Editing a minibinder against a bacterial GTP pyrophosphokinase

The target is a bacterial GTP pyrophosphokinase, possibly just one domain of the enzyme. Its site combines a helical stretch near the start of the chain with neighboring strands and loops.

Target sequence: MRIDFFKNHIFAFTPKGDIIDFPEEATPVDFAYAIHSEVGNRTMGAKADGNIVPLNYNIKNGQVIEILTSKENKKPSRDWLRFVKTSLAKSHIKKAIKESGLA

Starting binder, 92 residues: SREARIYRRELERKLRTASRLKDIVEEVEENGGEGMSEEEKEKLKKELTRLYVDLWNLAAEHGEYFTERQKRRLIRTLKDVARLIKKIVRMQ

Computed backbone of the complex, before any changes:
């Protein structure tokens, strides 16, 4: 890790105290997929520092992000591809949409 | 330069604070978390969180003033502080 990394990255906390870093402009959907692919796929909403935020919200440095998930399997929205920043999130979203069997 | 001395000194203060807080967390951990109230654990967690933010911002805003040794210590200390925060959360 090089020192200039910190200039264009942010970090956020899980409620359990884990720290995850991201490129600038990362969103709760990026955060959810960084936790686990199933968390990402089941995402229904998010809180930043206890406040409900939209899924395209740009996370602020040092916030606590909580992902609200469905108990049932659901597929991610194709519209999420418009705002997610990480290649990890993009890859999982595309995979989940493809596996849904829609032709 | 004068700015380099100011920020290097601030970094060294933060590194010393990290060492002090590490000693506290490790002593509490040795006692199984029983030697500290929930309020004290929450205060310690907040101090470590602020320290993490401060170190991150020093790196982002003033990292060019640090020696290579200081940069390595800063990055290592960020990892240590993150680990300490996780330890406190597990004790709660």
């Amino acid at each position: 890790m090089r020192i200039d990394f910190f200039k264009n990255h942010i970090f956020a906390f899980t409620p359990k105290g884990d720290i995850i870093d991201f490129p600038e402009e990362a969103t709760p959907v990026d955060f959810a997929y960084a936790i686990h692919s199933e968390v990402g796929n089941r995402t229904m909403g998010a809180k930043a520092d206890g406040n409900i935020v939209p899924l395209n919200y740009n996370i602020k440095n040092g916030q606590v992000i909580e992902i609200l998930t469905s108990k049932e399997n659901k597929k991610p929205s194709r519209d999420w591809l418009r705002f997610v920043k990480t290649s990890l999130a993009k890859s999982h979203i595309k995979k989940a949409i493809k596996e849904s069997g829609l032709a | 330069s004068r700015e380099a001395r100011i920020y290097r000194r601030e970094l060294e203060r933060k590194l010393r604070t990290a060492s002090r807080l590490k000693d506290i967390v490790e002593e509490v951990e040795e006692n199984g978390g029983e030697g500290m109230s929930e309020e004290e654990k929450e205060k310690l967690k907040k101090e470590l969180t602020r320290l993490y933010v401060d170190l991150w911002n020093l790196a982002a805003e003033h990292g060019e003033y640090f020696t290579e040794r200081q940069k390595r210590r800063l990055i290592r200390t960020l990892k240590d502080v993150a680990r300490l925060i996780k330890k406190i959360v597990r004790m709660q």

The binder meets the site with its second and third helices. Every structure and binding outcome here is predicted by computation, and none is measured. Each round edits the reference, meaning the best design so far, and is compared with it. Edits always name binder residues.

Round 1 is Y52T+V53F+A82T. Y52 rests on the target's F11 and I19, V53 on F11, and A82 on I19. The variant is predicted to bind far more weakly, with no reliable placement on the target. Lost aromatic packing or crowding could be responsible, but the edits cannot be separated.

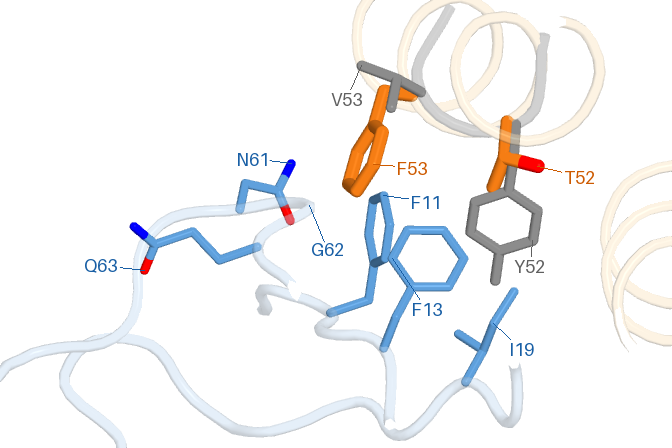
Y52T and V53F overlaid on the reference pose near target F11, F13 and I19, with old side chains gray, new ones orange and target residues blue. Dashes in these pictures mark polar contacts in a single prediction; only those that persist from model to model count as bonds in the text.

Round 2 tries L78F, at a helix 3 leucine that lies against the target's F6. Predicted affinity is lower. The new ring still meets F6, and binder W56 gains a hydrogen bond to the F6 backbone, but binder I75 loses touch with that residue. The larger side chain may disturb the packing around it.

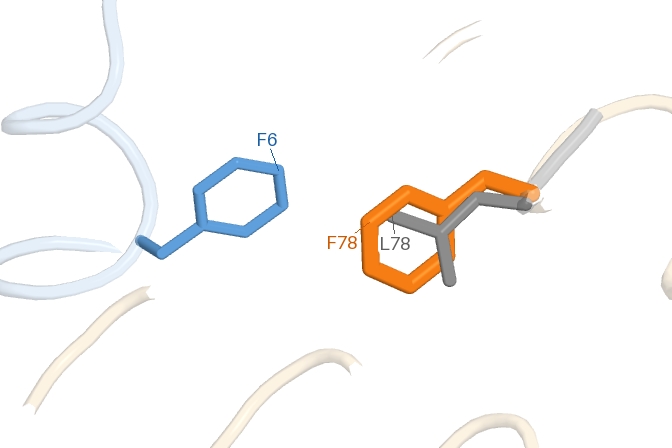
L78F beside target F6.

Round 3 combines K71D+I75Y+A82L. K71 touches the target's I3, I75 its M1 and F6, and A82 its I19. Together the edits are predicted to impair binding severely. No dependable complex emerges, so a clash from the added bulk, or a poor fit of aspartate beside greasy I3, remains conjecture.

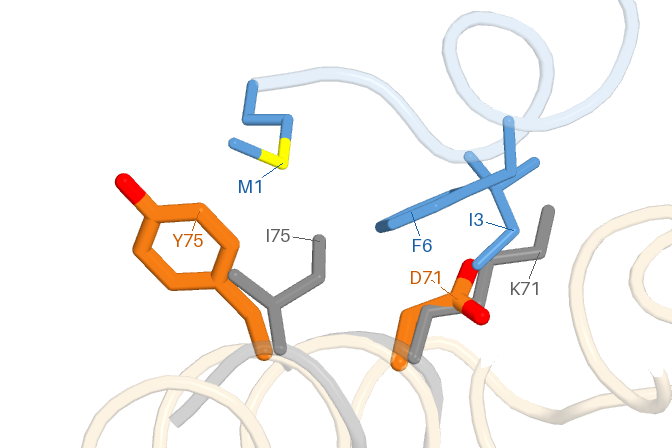
I75Y and K71D overlaid on the reference pose near target M1, I3 and F6.

In round 4, A59K+K86Q+V89A, the alanine sits against the target's I3 and F6, the lysine forms a salt bridge with its D18, and the valine touches its K16. Predicted affinity is much lower, and the binder's position is uncertain. Putting a long, charged side chain against I3 and F6 is one plausible cost.

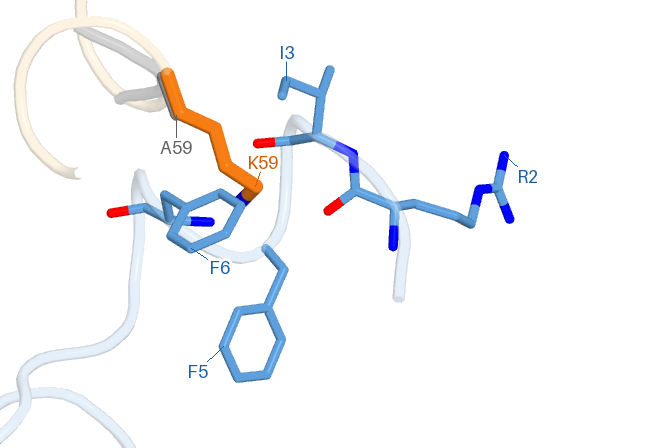
A59K overlaid on the reference pose near target I3 and F6.

Round 5 makes Y52F+A59I+E64D. Y52 contacts the target's F11 and I19, A59 contacts I3 and F6, and E64 only grazes K7. This design is predicted to bind more weakly. Positions 52 and 59 keep their partners, while D64 brushes I3 and K7, so the contacts offer no clear explanation.

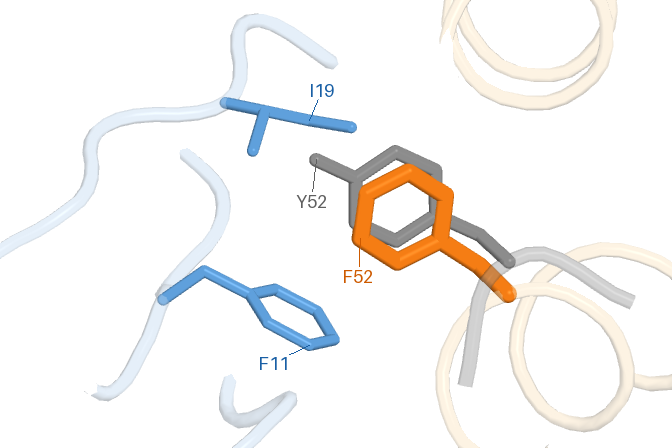
Y52F with target F11 and I19.

Round 6 brings A59L+A82M+K86P. A59 faces the target's I3 and F6, A82 faces I19, and K86 pairs with D18. The combination is predicted to impair binding greatly and yields no trustworthy pose. Both alanine replacements need more room, and proline tends to break helices, so any of them could contribute.

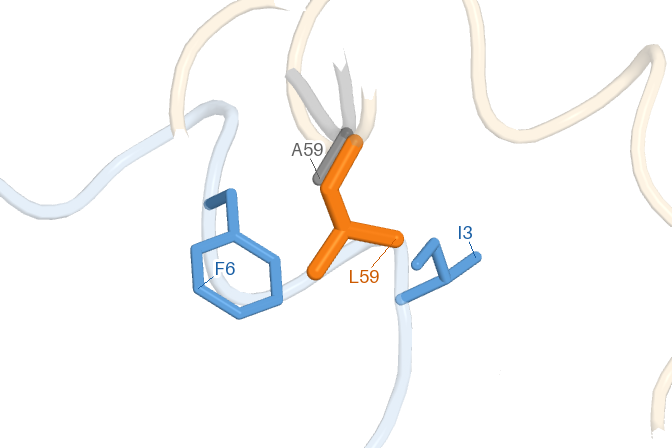
A59L overlaid on the reference pose near target I3 and F6.

Round 7 is W56H alone. This helix 2 tryptophan spreads across the target's F5, F6, H9, I10 and F11. The edit is predicted to impair binding. Histidine keeps only F6 and F11, although binder L74 and I75 now reach the target's I3. A smaller, more polar ring probably covers this largely hydrophobic patch less well.

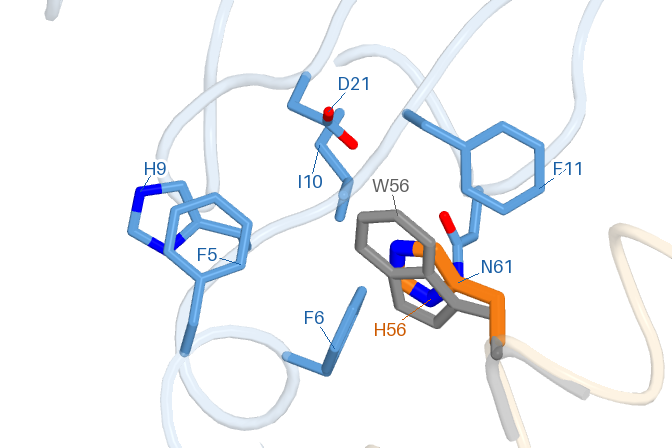
W56H among target F5, F6, H9, I10 and F11.

Round 8 tests Y52I+I75Y+V89D. The original residues touch the target's F11 and I19, its M1 and F6, and its K16, respectively. Predicted affinity is far lower. Aspartate might in principle pair with K16, but no convincing arrangement of the complex is found, and the cause stays unresolved.

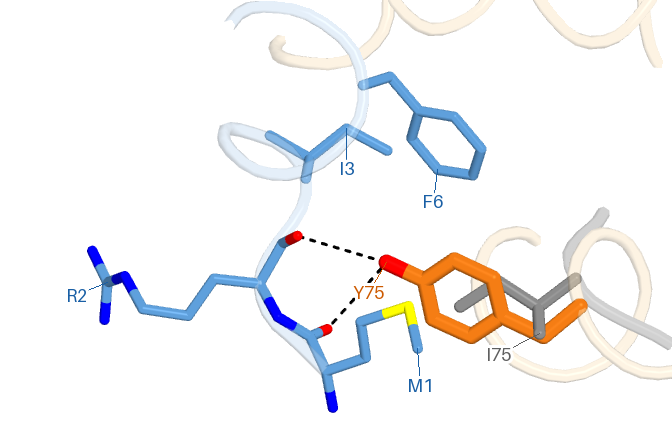
I75Y near target M1, R2, I3 and F6.

Round 9, W56E, returns to the tryptophan covering the target's F5, F6 and H9 through F11. The variant is predicted to bind much more weakly and has no settled pose. Glutamate removes the ring altogether and brings a charge. Taken with histidine, this suggests that the patch needs a broad nonpolar surface.

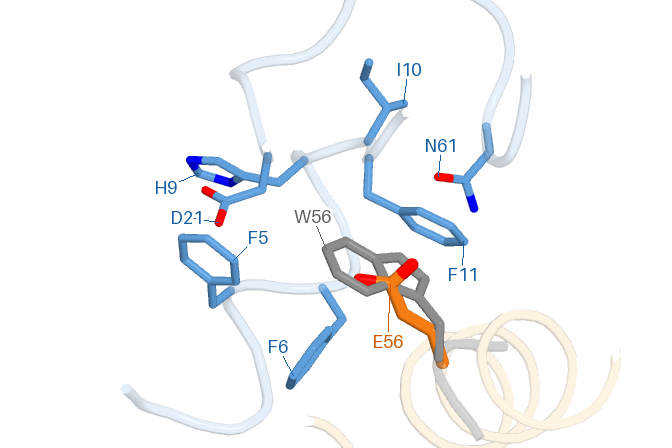
W56E overlaid on the reference pose near target F5, F6, H9, I10 and F11.

Round 10 isolates A82L, where the helix 3 alanine meets the target's I19. This single edit is predicted to impair binding sharply. Leucine still touches I19, and binder W56 adds a hydrogen bond to the target's H9 backbone, so the contacts do not explain the drop. Limited room is a reasonable inference, since the variants with threonine or methionine here also fare badly.

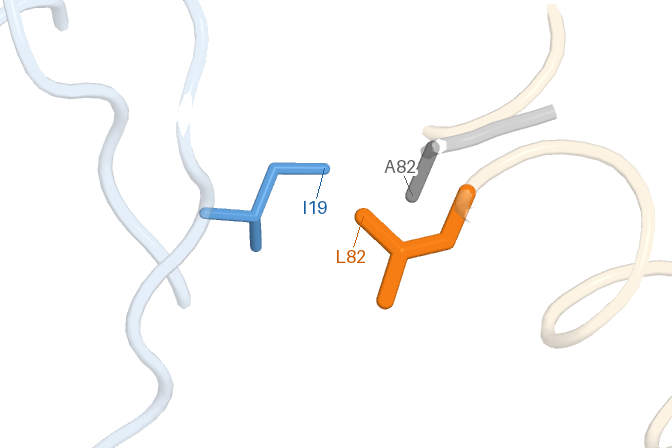
A82L against target I19.

Round 11 joins T49I+V53L+K86Y. T49 lies on the target's F13, V53 on F11, and K86 bridges to D18. Predicted affinity is lower. I49 keeps F13, and L53 reaches N61 as well as F11, but Y86 finds no lasting partner. The salt bridge disappears, though with three edits it cannot be singled out as the cause.

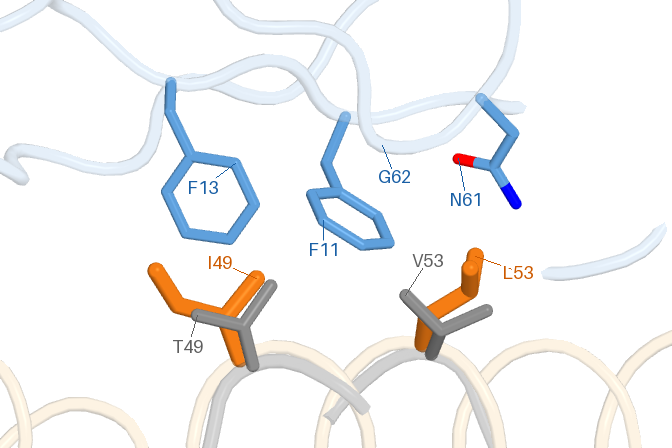
V53L and T49I near target F11, F13 and N61.

Round 12 is Y52F+K71V+L78R, changing residues that contact the target's F11 and I19, its I3, and its F6, in that order. The design is predicted to bind more weakly. F52 adds F13, V71 keeps I3, and R78 stays on F6 while forming a salt bridge with D21. Binder A59 loses the target's I3. Arginine's charge may cost more beside F6 than the bridge repays.

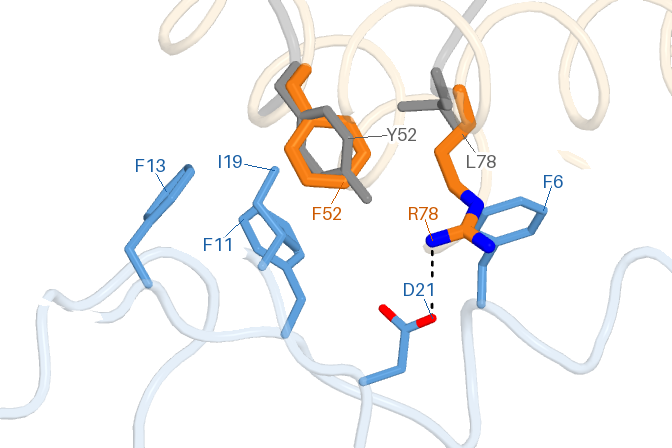
Y52F and L78R with target F6, F11, F13, I19 and D21.

Round 13 makes Y52W, enlarging the ring that sits on the target's F11 and I19. Predicted affinity is much lower, and the binder cannot be placed with confidence. Tryptophan may be too wide here. As the variants with smaller residues also lose ground, the fit may be quite specific to tyrosine.

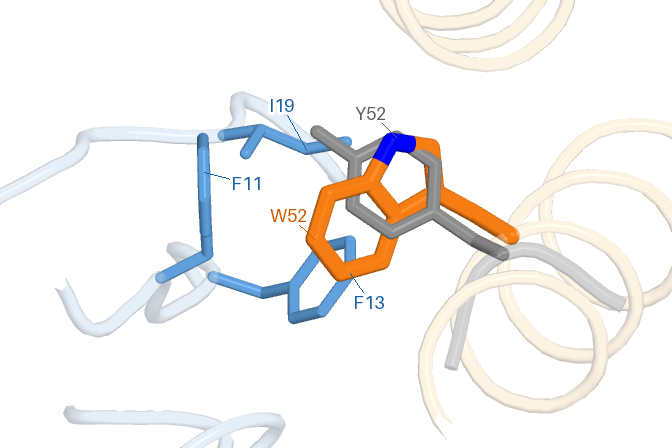
Y52W overlaid on the reference pose near target F11, F13 and I19.

Round 14 tries K71Q, at the helix 3 lysine touching the target's I3. The edit is predicted to improve binding, and the variant becomes the reference. Glutamine keeps the I3 contact, while binder K86 loses its salt bridge to the target's D18, which therefore seems dispensable. The contacts do not explain the gain, though a long, neutral side chain may suit I3 better than a charged one.

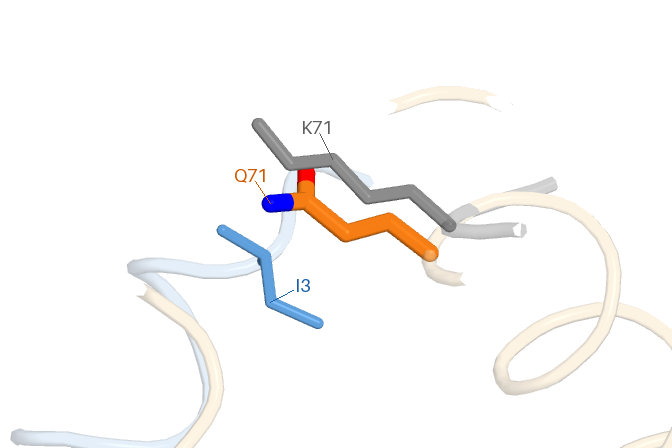
K71Q beside target I3.

Round 15 adds R8G+T49Q+V53M. R8, in helix 1, has no regular contact with the target, while T49 touches its F13 and V53 its F11. The variant is predicted to bind more tightly, and all three edits carry forward. G8 remains off the interface. Q49 keeps F13 and hydrogen-bonds to the G17 backbone, and M53 spans F11 and G62.

Elsewhere, binder K45 hydrogen-bonds to the target's K16 backbone, the backbone of binder A60 hydrogen-bonds to target K7, and binder I85 settles on target I19. The longer side chains plausibly help by reaching more of the site, but the credit belongs to the set.

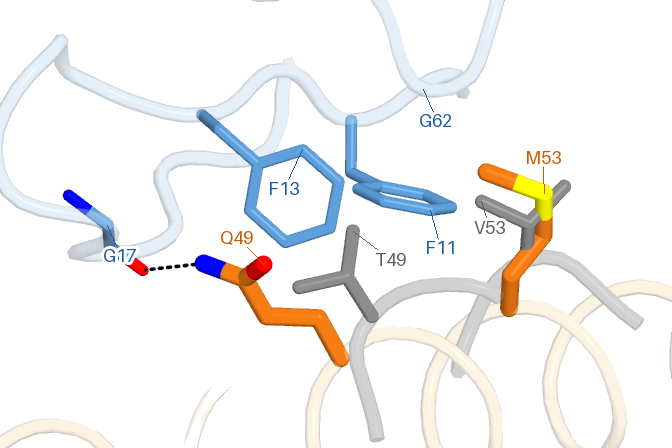
V53M and T49Q with target F11, F13, G17 and G62.

Round 16 is E3K+E10V+K45M. The two helix 1 glutamates make no sustained target contact, and K45 in helix 2 has its hydrogen bond to the target's K16 backbone. Predicted affinity is higher, making this the new reference. Binder K3 and V10 stay off the interface, M45 gives up the bond and merely skims the target's K16 and G17, and binder V89 gains G17. These small shifts leave the improvement largely unexplained.

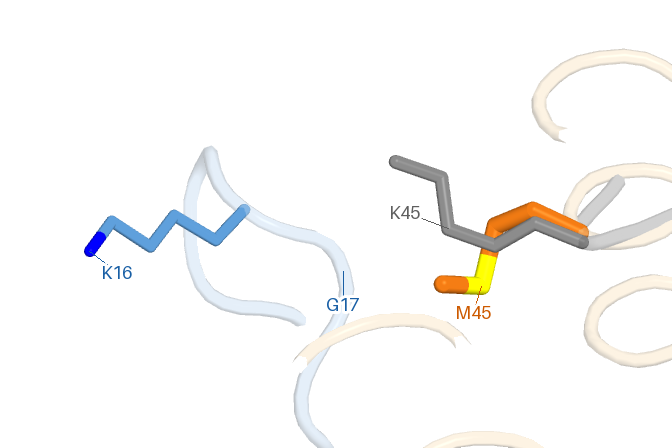
K45M near target K16 and G17.

Round 17, Q49I, replaces the glutamine that lies on the target's F13 and bonds to its G17 backbone. The variant is predicted to bind far more weakly. Isoleucine keeps F13 but cannot make the hydrogen bond. Binder I85 also loses the target's I19, and binder V89 loses G17 and D18, suggesting that the glutamine helps hold this end of the interface together.

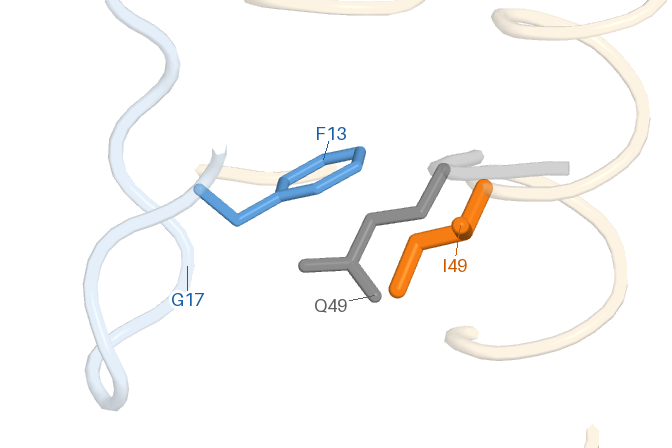
Q49I with target F13 and G17.

The best design is the one from round 16, carrying E3K+R8G+E10V+K45M+T49Q+V53M+K71Q. It is predicted to bind far more tightly than the start, with a confidently modelled interface.

Final sequence: SRKARIYGRVLERKLRTASRLKDIVEEVEENGGEGMSEEEKEKLMKELQRLYMDLWNLAAEHGEYFTERQQRRLIRTLKDVARLIKKIVRMQ

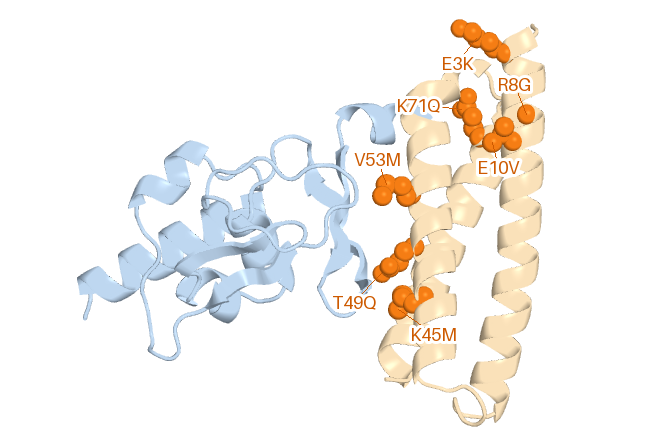
The final complex, with the target pale blue, the binder pale orange and side chains that differ from the start as orange spheres.

The predictions favor a hydrophobic center with polar contacts at its edge. On helix 2, the binder needs the broad ring of W56 over the target's F5, F6, H9, I10 and F11, with Y52 on F11 and I19. Around the target's I3 and F6, the favored design has small A59 and A60, aliphatic I75 and L78, and neutral Q71. Binder Q49 covers the target's F13 while bonding to the G17 backbone, and binder N57 bonds to target N61. Binder M53, I85 and V89 extend the packing, though their individual contributions are untested.

The clearest things to avoid, on these predictions, are a smaller polar or charged residue at binder position 56, added bulk at 52, 78 or 82, and isoleucine in place of Q49. Enlarging 59 or 75 also looks unfavorable, but that evidence comes only from combined edits. Salt bridges appear to matter less than fit, as the favored design does without the one it started with.